# Mutational analysis of a minibinder against a fungal cyclin-dependent kinase regulatory subunit

The binder covered a patch of β-strands and neighbouring loops on the cyclin-dependent kinases regulatory subunit from Fungi incertae sedis. Tyrosines and histidines made up much of this surface, with aliphatic side chains on the strands and acidic ones in the loops.

Target sequence: MSNSDQRAEDIAAHREEIYYSSRYSDDENEYRHVTLPKQIARWVPEGRLMSEEEWRDLGVQQSAGWEHYMIHAPEPHILLFRREKDYQLKYPNGKPKQSTSSTTTATKAGAVGGLAG

Starting design, a minibinder of 82 residues: SDKELEREIKDYIKKVSERMASSGLKPETIIEFLSFIAQLHDIAEKVKGKKGEELKKLRKQFDKLVKKLEKELEKKIKEENQ

Predicted complex (target, then binder):
Amino acid sequence: MSNSDQRAEDIAAHREEIYYSSRYSDDENEYRHVTLPKQIARWVPEGRLMSEEEWRDLGVQQSAGWEHYMIHAPEPHILLFRREKDYQLKYPNGKPKQSTSSTTTATKAGAVGGLAG
Amino acid sequence: SDKELEREIKDYIKKVSERMASSGLKPETIIEFLSFIAQLHDIAEKVKGKKGEELKKLRKQFDKLVKKLEKELEKKIKEENQ
Repeated sequence: MSNSDQRAEDIAAHREEIYYSSRYSDDENEYRHVTLPKQIARWVPEGRLMSEEEWRDLGVQQSAGWEHYMIHAPEPHILLFRREKDYQLKYPNGKPKQSTSSTTTATKAGAVGGLAG
Repeated sequence: SDKELEREIKDYIKKVSERMASSGLKPETIIEFLSFIAQLHDIAEKVKGKKGEELKKLRKQFDKLVKKLEKELEKKIKEENQ
């Protein structure tokens, strides 16, 4: 018996119980919260934010561009996500391929958007 | 029955979350309501397998929580959209 086997079983058995809220927004960003069932929530790292690979590995399924941006300490099983508002309009082909040739064609803001990759 | 109440609670969570999302409230205000959302999920879990008096008690807890949530939400919507 191993923790990795138990983790995979918990995720497979309970991924359909993950609740995805509707999106809400301010002037700059859109937001969503995702509520994990207890059986998946036990595998959330304590006290740190997850990378996209990490939260997708827990069974969270959502489109590109979402960032786990804040921990809601009273209820850490409720994951808080943020994405740039109008993401698909601003990046119709996804985030631009980052040319590292040192040209100024990509703004510094474009380099910040590399998290969605 | 416990399955009916569980479904009713889960349907309500979806409904109220959609209402908050379309309300015009600021994201930081919506975050203030996450304790209500967490409590609703907790009640939905607790109703599983319950019958009789236990189920009636959980129904009353759900109804009270809904009443409080709706009152606070209407208050915040009025405050922020005015």

All structures and binding outcomes below were computed, and none was measured.

In the starting design, helix 1 of the binder placed I13 and S17 against target Y19, and A21 against target S22. Helix 2 supplied the rest of the interface. Its P27 lay against target Y24, S25, D26 and Y31, and I30 against target Y24. Further along, L34 met target H33, H72 and I78, A38 met target E75, and H41 met target Y19 and T35.

Each trial introduced mutations into the parent, meaning the best binder design up to that point, and was compared with it.

## 1. I30Q+L34M

With I30Q+L34M, the design was predicted to be a far poorer binder than the parent. Binder I30 had rested on the ring of target Y24, and L34 on target H33, H72 and I78. The variant could not be placed reliably on the target, so its contacts were unknown. A polar amide at position 30 or a more flexible chain at 34 may have disturbed this nonpolar packing, but the trial did not separate them. The parent was kept.

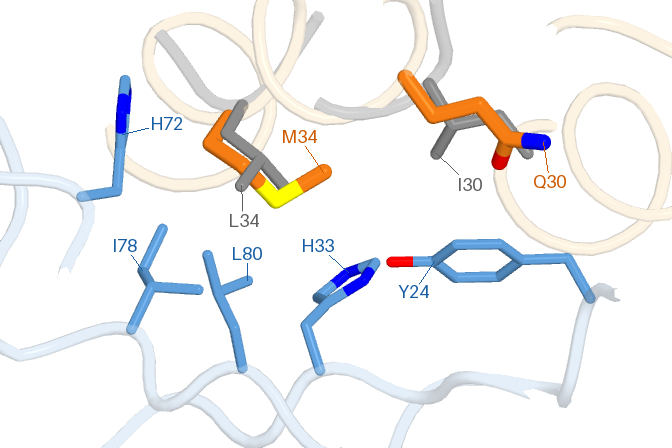
Binder mutations I30Q+L34M, with old side chains in gray, new ones in orange, and target Y24, H33, H72, I78 and L80 in blue. In every panel, a dashed line is a polar contact in that particular model; the discussion ignores those that don't recur across predictions.

## 2. A38K

The binder carrying A38K fell far short of the parent in predicted binding. Like the alanine, the lysine lay against target E75, but it formed no salt bridge despite the opposite charges. Near the start of the same helix, binder P27 lost contact with target S25. The longer side chain may have shifted a helix that alanine allowed to sit close. The mutation was discarded.

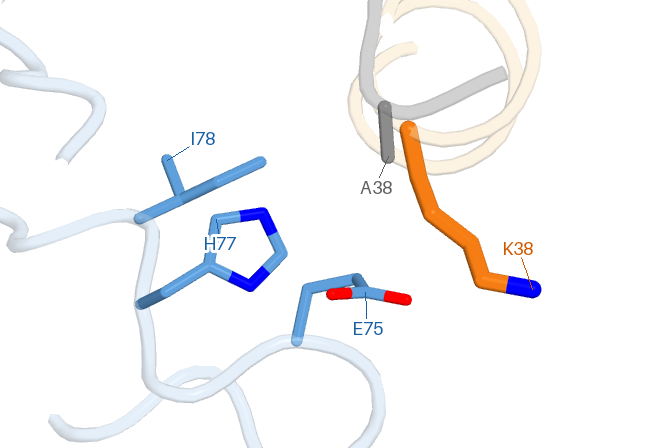
Binder mutation A38K with target E75, H77 and I78.

## 3. I13L+L34Y

I13L+L34Y greatly weakened modelled binding. In the parent, I13 touched target Y19, while L34 sat among target H33, H72 and I78. No dependable binding mode emerged for the variant. Tyrosine may have been too bulky for the leucine site, although the altered branching at binder position 13 could also have contributed. Neither mutation was retained.

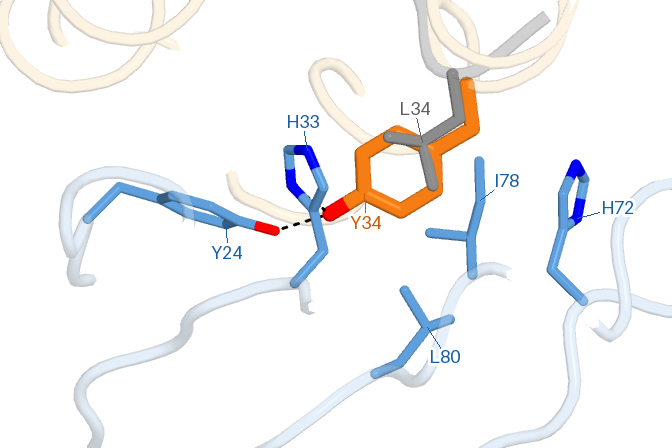
Binder mutation L34Y with target Y24, H33, H72, I78 and L80.

## 4. A21Q+P27W+I31W

A21Q+P27W+I31W produced much weaker predicted binding. Binder A21 had contacted target S22, and P27 had fitted against target Y24, S25, D26 and Y31. Binder I31 had only grazed target Y69, M70, H72 and L80. Every replacement added bulk, which plausibly kept the helices from seating, but the modelled complex was too uncertain to locate the problem. The parent remained unchanged.

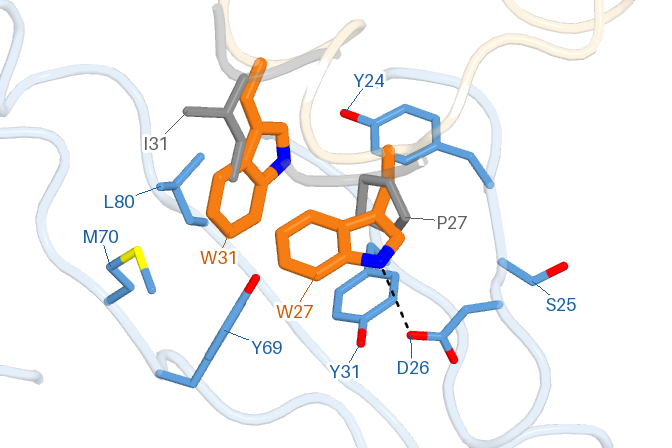
Binder mutations P27W+I31W with target Y24, S25, D26, Y31, Y69, M70 and L80.

## 5. A21Q+P27L

Set against the parent, the A21Q+P27L variant was far inferior in computed binding. Its position on the target was unresolved, leaving the fate of the contacts with target S22, Y24, S25, D26 and Y31 unknown. Proline is compact and suits the first turn of a helix, properties that leucine may not have replaced. However, A21Q was present both here and in trial 4 and could have accounted for either loss. Both mutations were dropped.

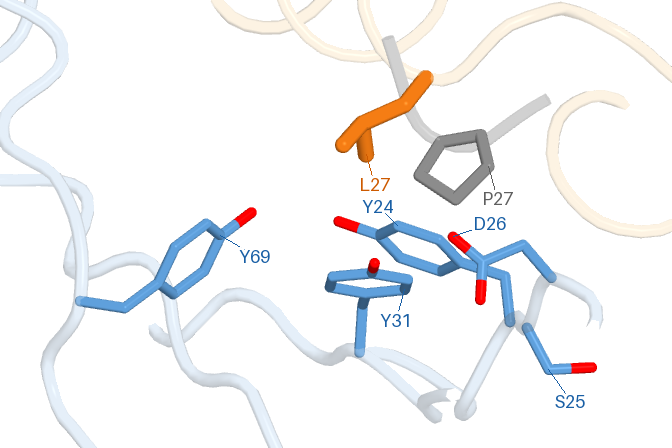
Binder mutation P27L with target Y24, S25, D26, Y31 and Y69.

## 6. L34P

L34P gave what was expected to be a much poorer binder than the parent. The leucine had spanned target H33 and I78 on the strands and H72 in a loop, and without it no reliable complex was obtained. Proline within a helix removes a backbone hydrogen bond and tends to cause a kink, so the loss could have reflected distortion of helix 2 as well as missing packing. Leucine was retained.

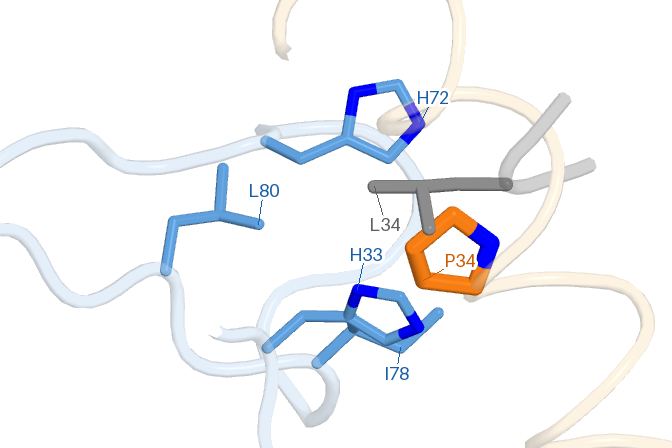
Binder mutation L34P with target H33, H72, I78 and L80.

## 7. S17V+P27Y+I30Y

The design carrying S17V+P27Y+I30Y was predicted to underperform the parent by a wide margin. Binder S17 had lain against target Y19, whereas V17 only brushed target S22, Y24 and H33. Binder Y27 kept target Y24 and Y31, gave up S25 and D26, and reached target Y69 with packing and a hydrogen bond. Binder Y30 stayed on target Y24 and hydrogen-bonded to target H33, while binder A21 lost target S22.

The new hydrogen bonds apparently did not offset a poorer fit along the target loop from Y19 to D26. The mutations were rejected together.

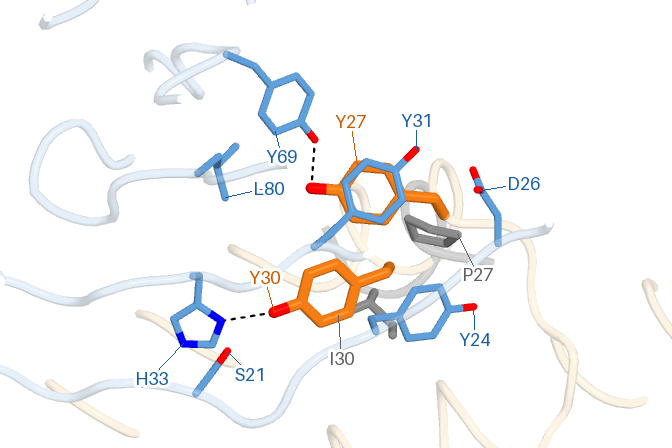
Binder mutations P27Y+I30Y with target S21, Y24, D26, Y31, H33, Y69 and L80.

## 8. S17R+A38I

S17R+A38I sharply reduced predicted binding. The small binder residues S17 and A38 had lain against target Y19 and E75, respectively, and the variant had no trustworthy placement. Either a long, cationic arginine or a β-branched isoleucine could have crowded a closely fitting site. The parent was kept.

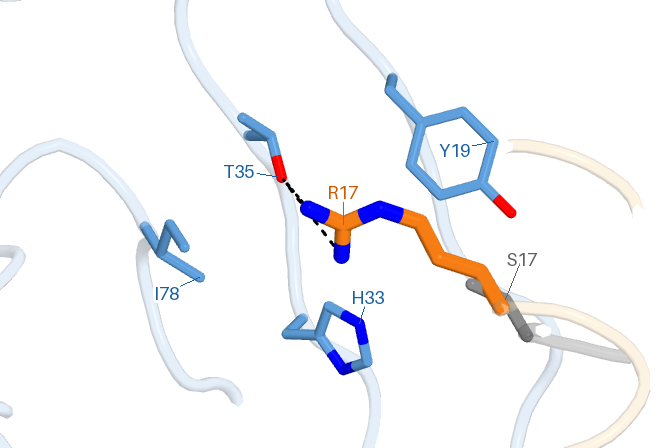
Binder mutation S17R with target Y19, H33, T35 and I78.

## 9. I31R+K51S

I31R+K51S resulted in tighter predicted binding. Where binder I31 had only skimmed target Y69, M70, H72 and L80, R31 hydrogen-bonded to Y69 and packed against M70 and L80. Binder L34 also gained contact with target L80. Arginine seemed to suit this patch because its methylene chain could lie along nonpolar residues while its tip reached a polar partner.

Binder position 51, in a loop, made no persistent target contact as lysine or serine. I31R was therefore the likelier cause, though it was not tested alone. The double mutant became the parent.

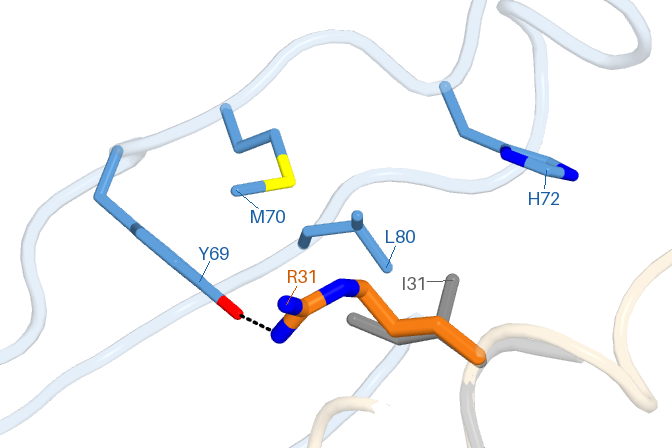
Binder mutation I31R with target Y69, M70, H72 and L80.

## 10. A38R

Compared with the new parent, the A38R variant showed greatly inferior modelled binding. The arginine preserved the alanine's contact with target E75, formed a salt bridge to it, and also touched target H77. These apparently favorable contacts did not explain the result. Together with A38K, it suggested that the site tolerated long, positive side chains poorly, perhaps because fitting and desolvating them cost more than an ion pair returned. Alanine was retained.

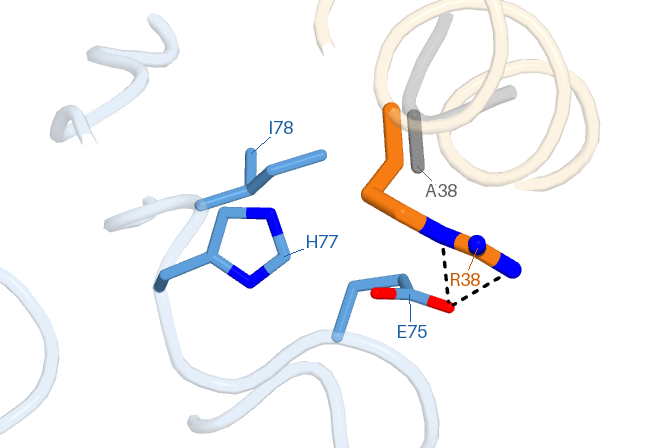
Binder mutation A38R with target E75, H77 and I78.

## 11. I30M+A38K

With I30M+A38K, the design was computed to bind far less well than the parent. Binder I30 and A38 had contacted target Y24 and E75, respectively, but the variant's orientation was too doubtful to assign new contacts. A38K alone had caused a large loss in trial 2 and might have sufficed here, so the effect of methionine remained open. Neither mutation was carried forward.

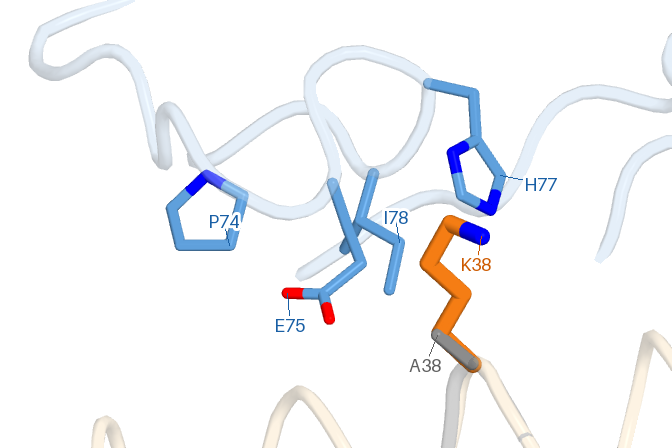
Binder mutation A38K, with the variant superimposed on the parent's pose, beside target P74, E75, H77 and I78.

## 12. I30M

The binder carrying I30M alone trailed the parent badly in predicted binding. Methionine still lay against target Y24, as isoleucine had, but binder P27 lost its own contact with that tyrosine. The compact, branched isoleucine may have let both binder residues share the ring in a way that the longer methionine did not. Hydrophobic character alone appeared insufficient at this position, and isoleucine was kept.

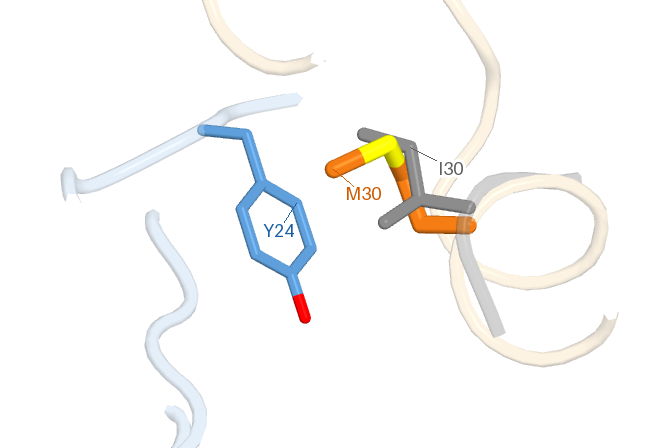
Binder mutation I30M with target Y24.

## 13. S35H+H41F+E45D

S35H+H41F+E45D strengthened predicted binding. Binder S35 had made glancing contact with target H72 and E75, and H35 merely brushed E75. Binder F41 covered target Y19 and T35 as the histidine had, but with a less polar ring. Binder D45 formed a salt bridge with K38 on a target helix, whereas E45 had had no lasting partner. Elsewhere, binder L34 lost contact with target L80.

Better nonpolar packing at position 41 and the new ion pair were both plausible sources of the gain, but no mutation was isolated. All three were carried into the new parent.

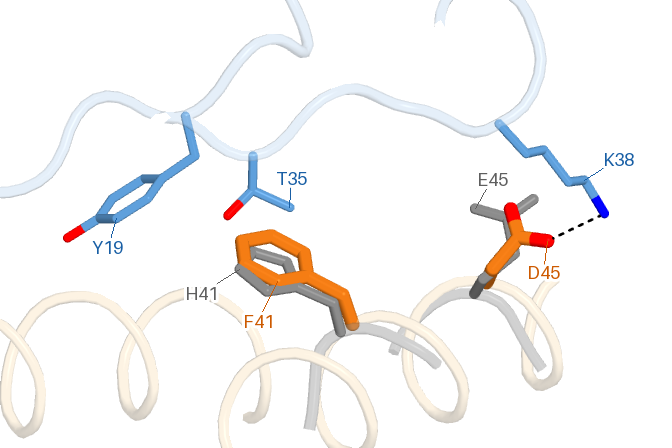
Binder mutations H41F+E45D with target Y19, T35 and K38.

## 14. P27R+L34A

P27R+L34A led to much weaker computed binding. Binder P27 had sat against target Y24, S25, D26 and Y31, and L34 against target H33, H72 and I78. The variant adopted no credible binding mode, so there was no evidence that arginine paired with target D26. Alanine probably left the leucine site underfilled, and losing the rigid proline may have added to the cost. The variant was discarded.

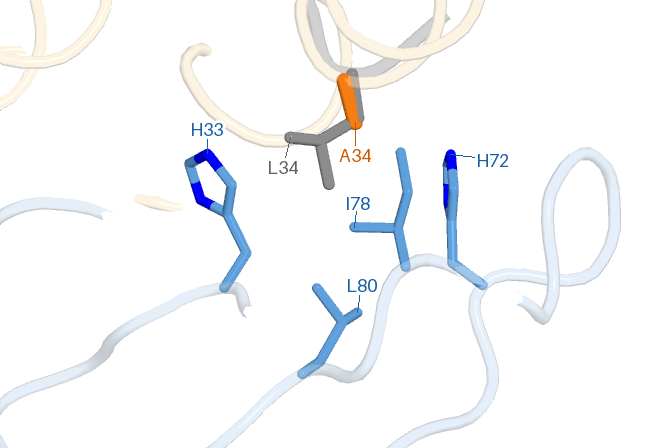
Binder mutation L34A, with the variant superimposed on the parent's pose, beside target H33, H72, I78 and L80.

## 15. F41W

Relative to the parent, the F41W variant was far inferior in predicted affinity. Tryptophan contacted target Y19 and T35 just as phenylalanine had, so the contacts offered no explanation. Since histidine and phenylalanine had both been accommodated, the larger indole may have exceeded the available space. Phenylalanine was retained.

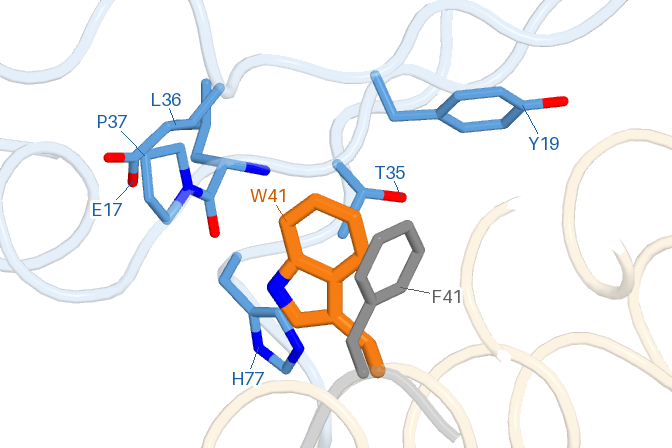
Binder mutation F41W with target E17, Y19, T35, L36, P37 and H77.

## 16. S17D

S17D gave what was predicted to be a better binder than the parent. In that parent, S17 on helix 1 touched target Y19 only lightly. Aspartate packed against Y19 and hydrogen-bonded to both it and target H33, although binder A21 lost contact with target S22.

A short carboxylate can accept hydrogen bonds from tyrosine and histidine, which probably suited this site. The valine and arginine tried earlier lacked that ability, though both had been accompanied by other mutations. S17D was kept.

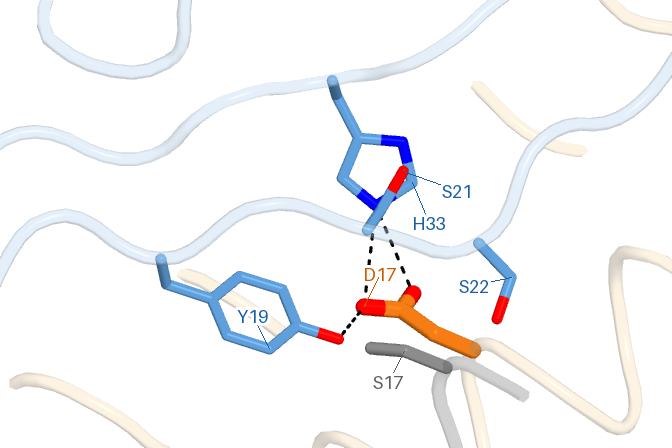
Binder mutation S17D with target Y19, S21, S22 and H33.

## Final design

The best design was S17D+I31R+S35H+H41F+E45D+K51S. It was predicted to bind far better than the starting design, and its interface was modelled with confidence.

Final sequence: SDKELEREIKDYIKKVDERMASSGLKPETIREFLHFIAQLFDIADKVKGKSGEELKKLRKQFDKLVKKLEKELEKKIKEENQ

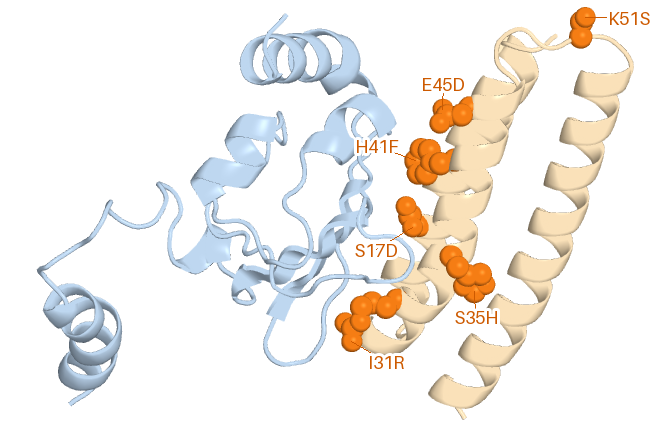
The whole final complex, with the target in pale blue, the binder in pale orange, and side chains that differ from the starting design as orange spheres.

## Interface features favored by the predictions

The predictions favored a row of compact, nonpolar side chains on binder helix 2. These were P27 against target Y24, D26 and Y31; I30 against target Y24; L34 among target H33, H72 and I78; and A38 beside target E75. Every variant that altered this row fared far worse, although P27 was never mutated alone.

Around the row, they favored polar groups at positions that had made only light contact. Binder D17 offered a short hydrogen-bond acceptor to target Y19 and H33, while R31 offered a long donor that reached target Y69 and lay on M70 and L80. Target Y19 was also covered by the aliphatic binder residue I13 and by the single ring of F41, which extended to target T35. Support for binder H35, D45 and S51 was weaker, because none was tested alone and the D45 salt bridge was not among the final design's main contacts.

The predictions disfavored lysine or arginine at binder position 38, methionine at 30, proline at 34 and tryptophan at 41. Combinations that enlarged positions 21 and 27 also fared poorly. An added hydrogen bond or salt bridge did not guarantee better predicted binding, and appeared to help only when the closely fitting nonpolar row was preserved.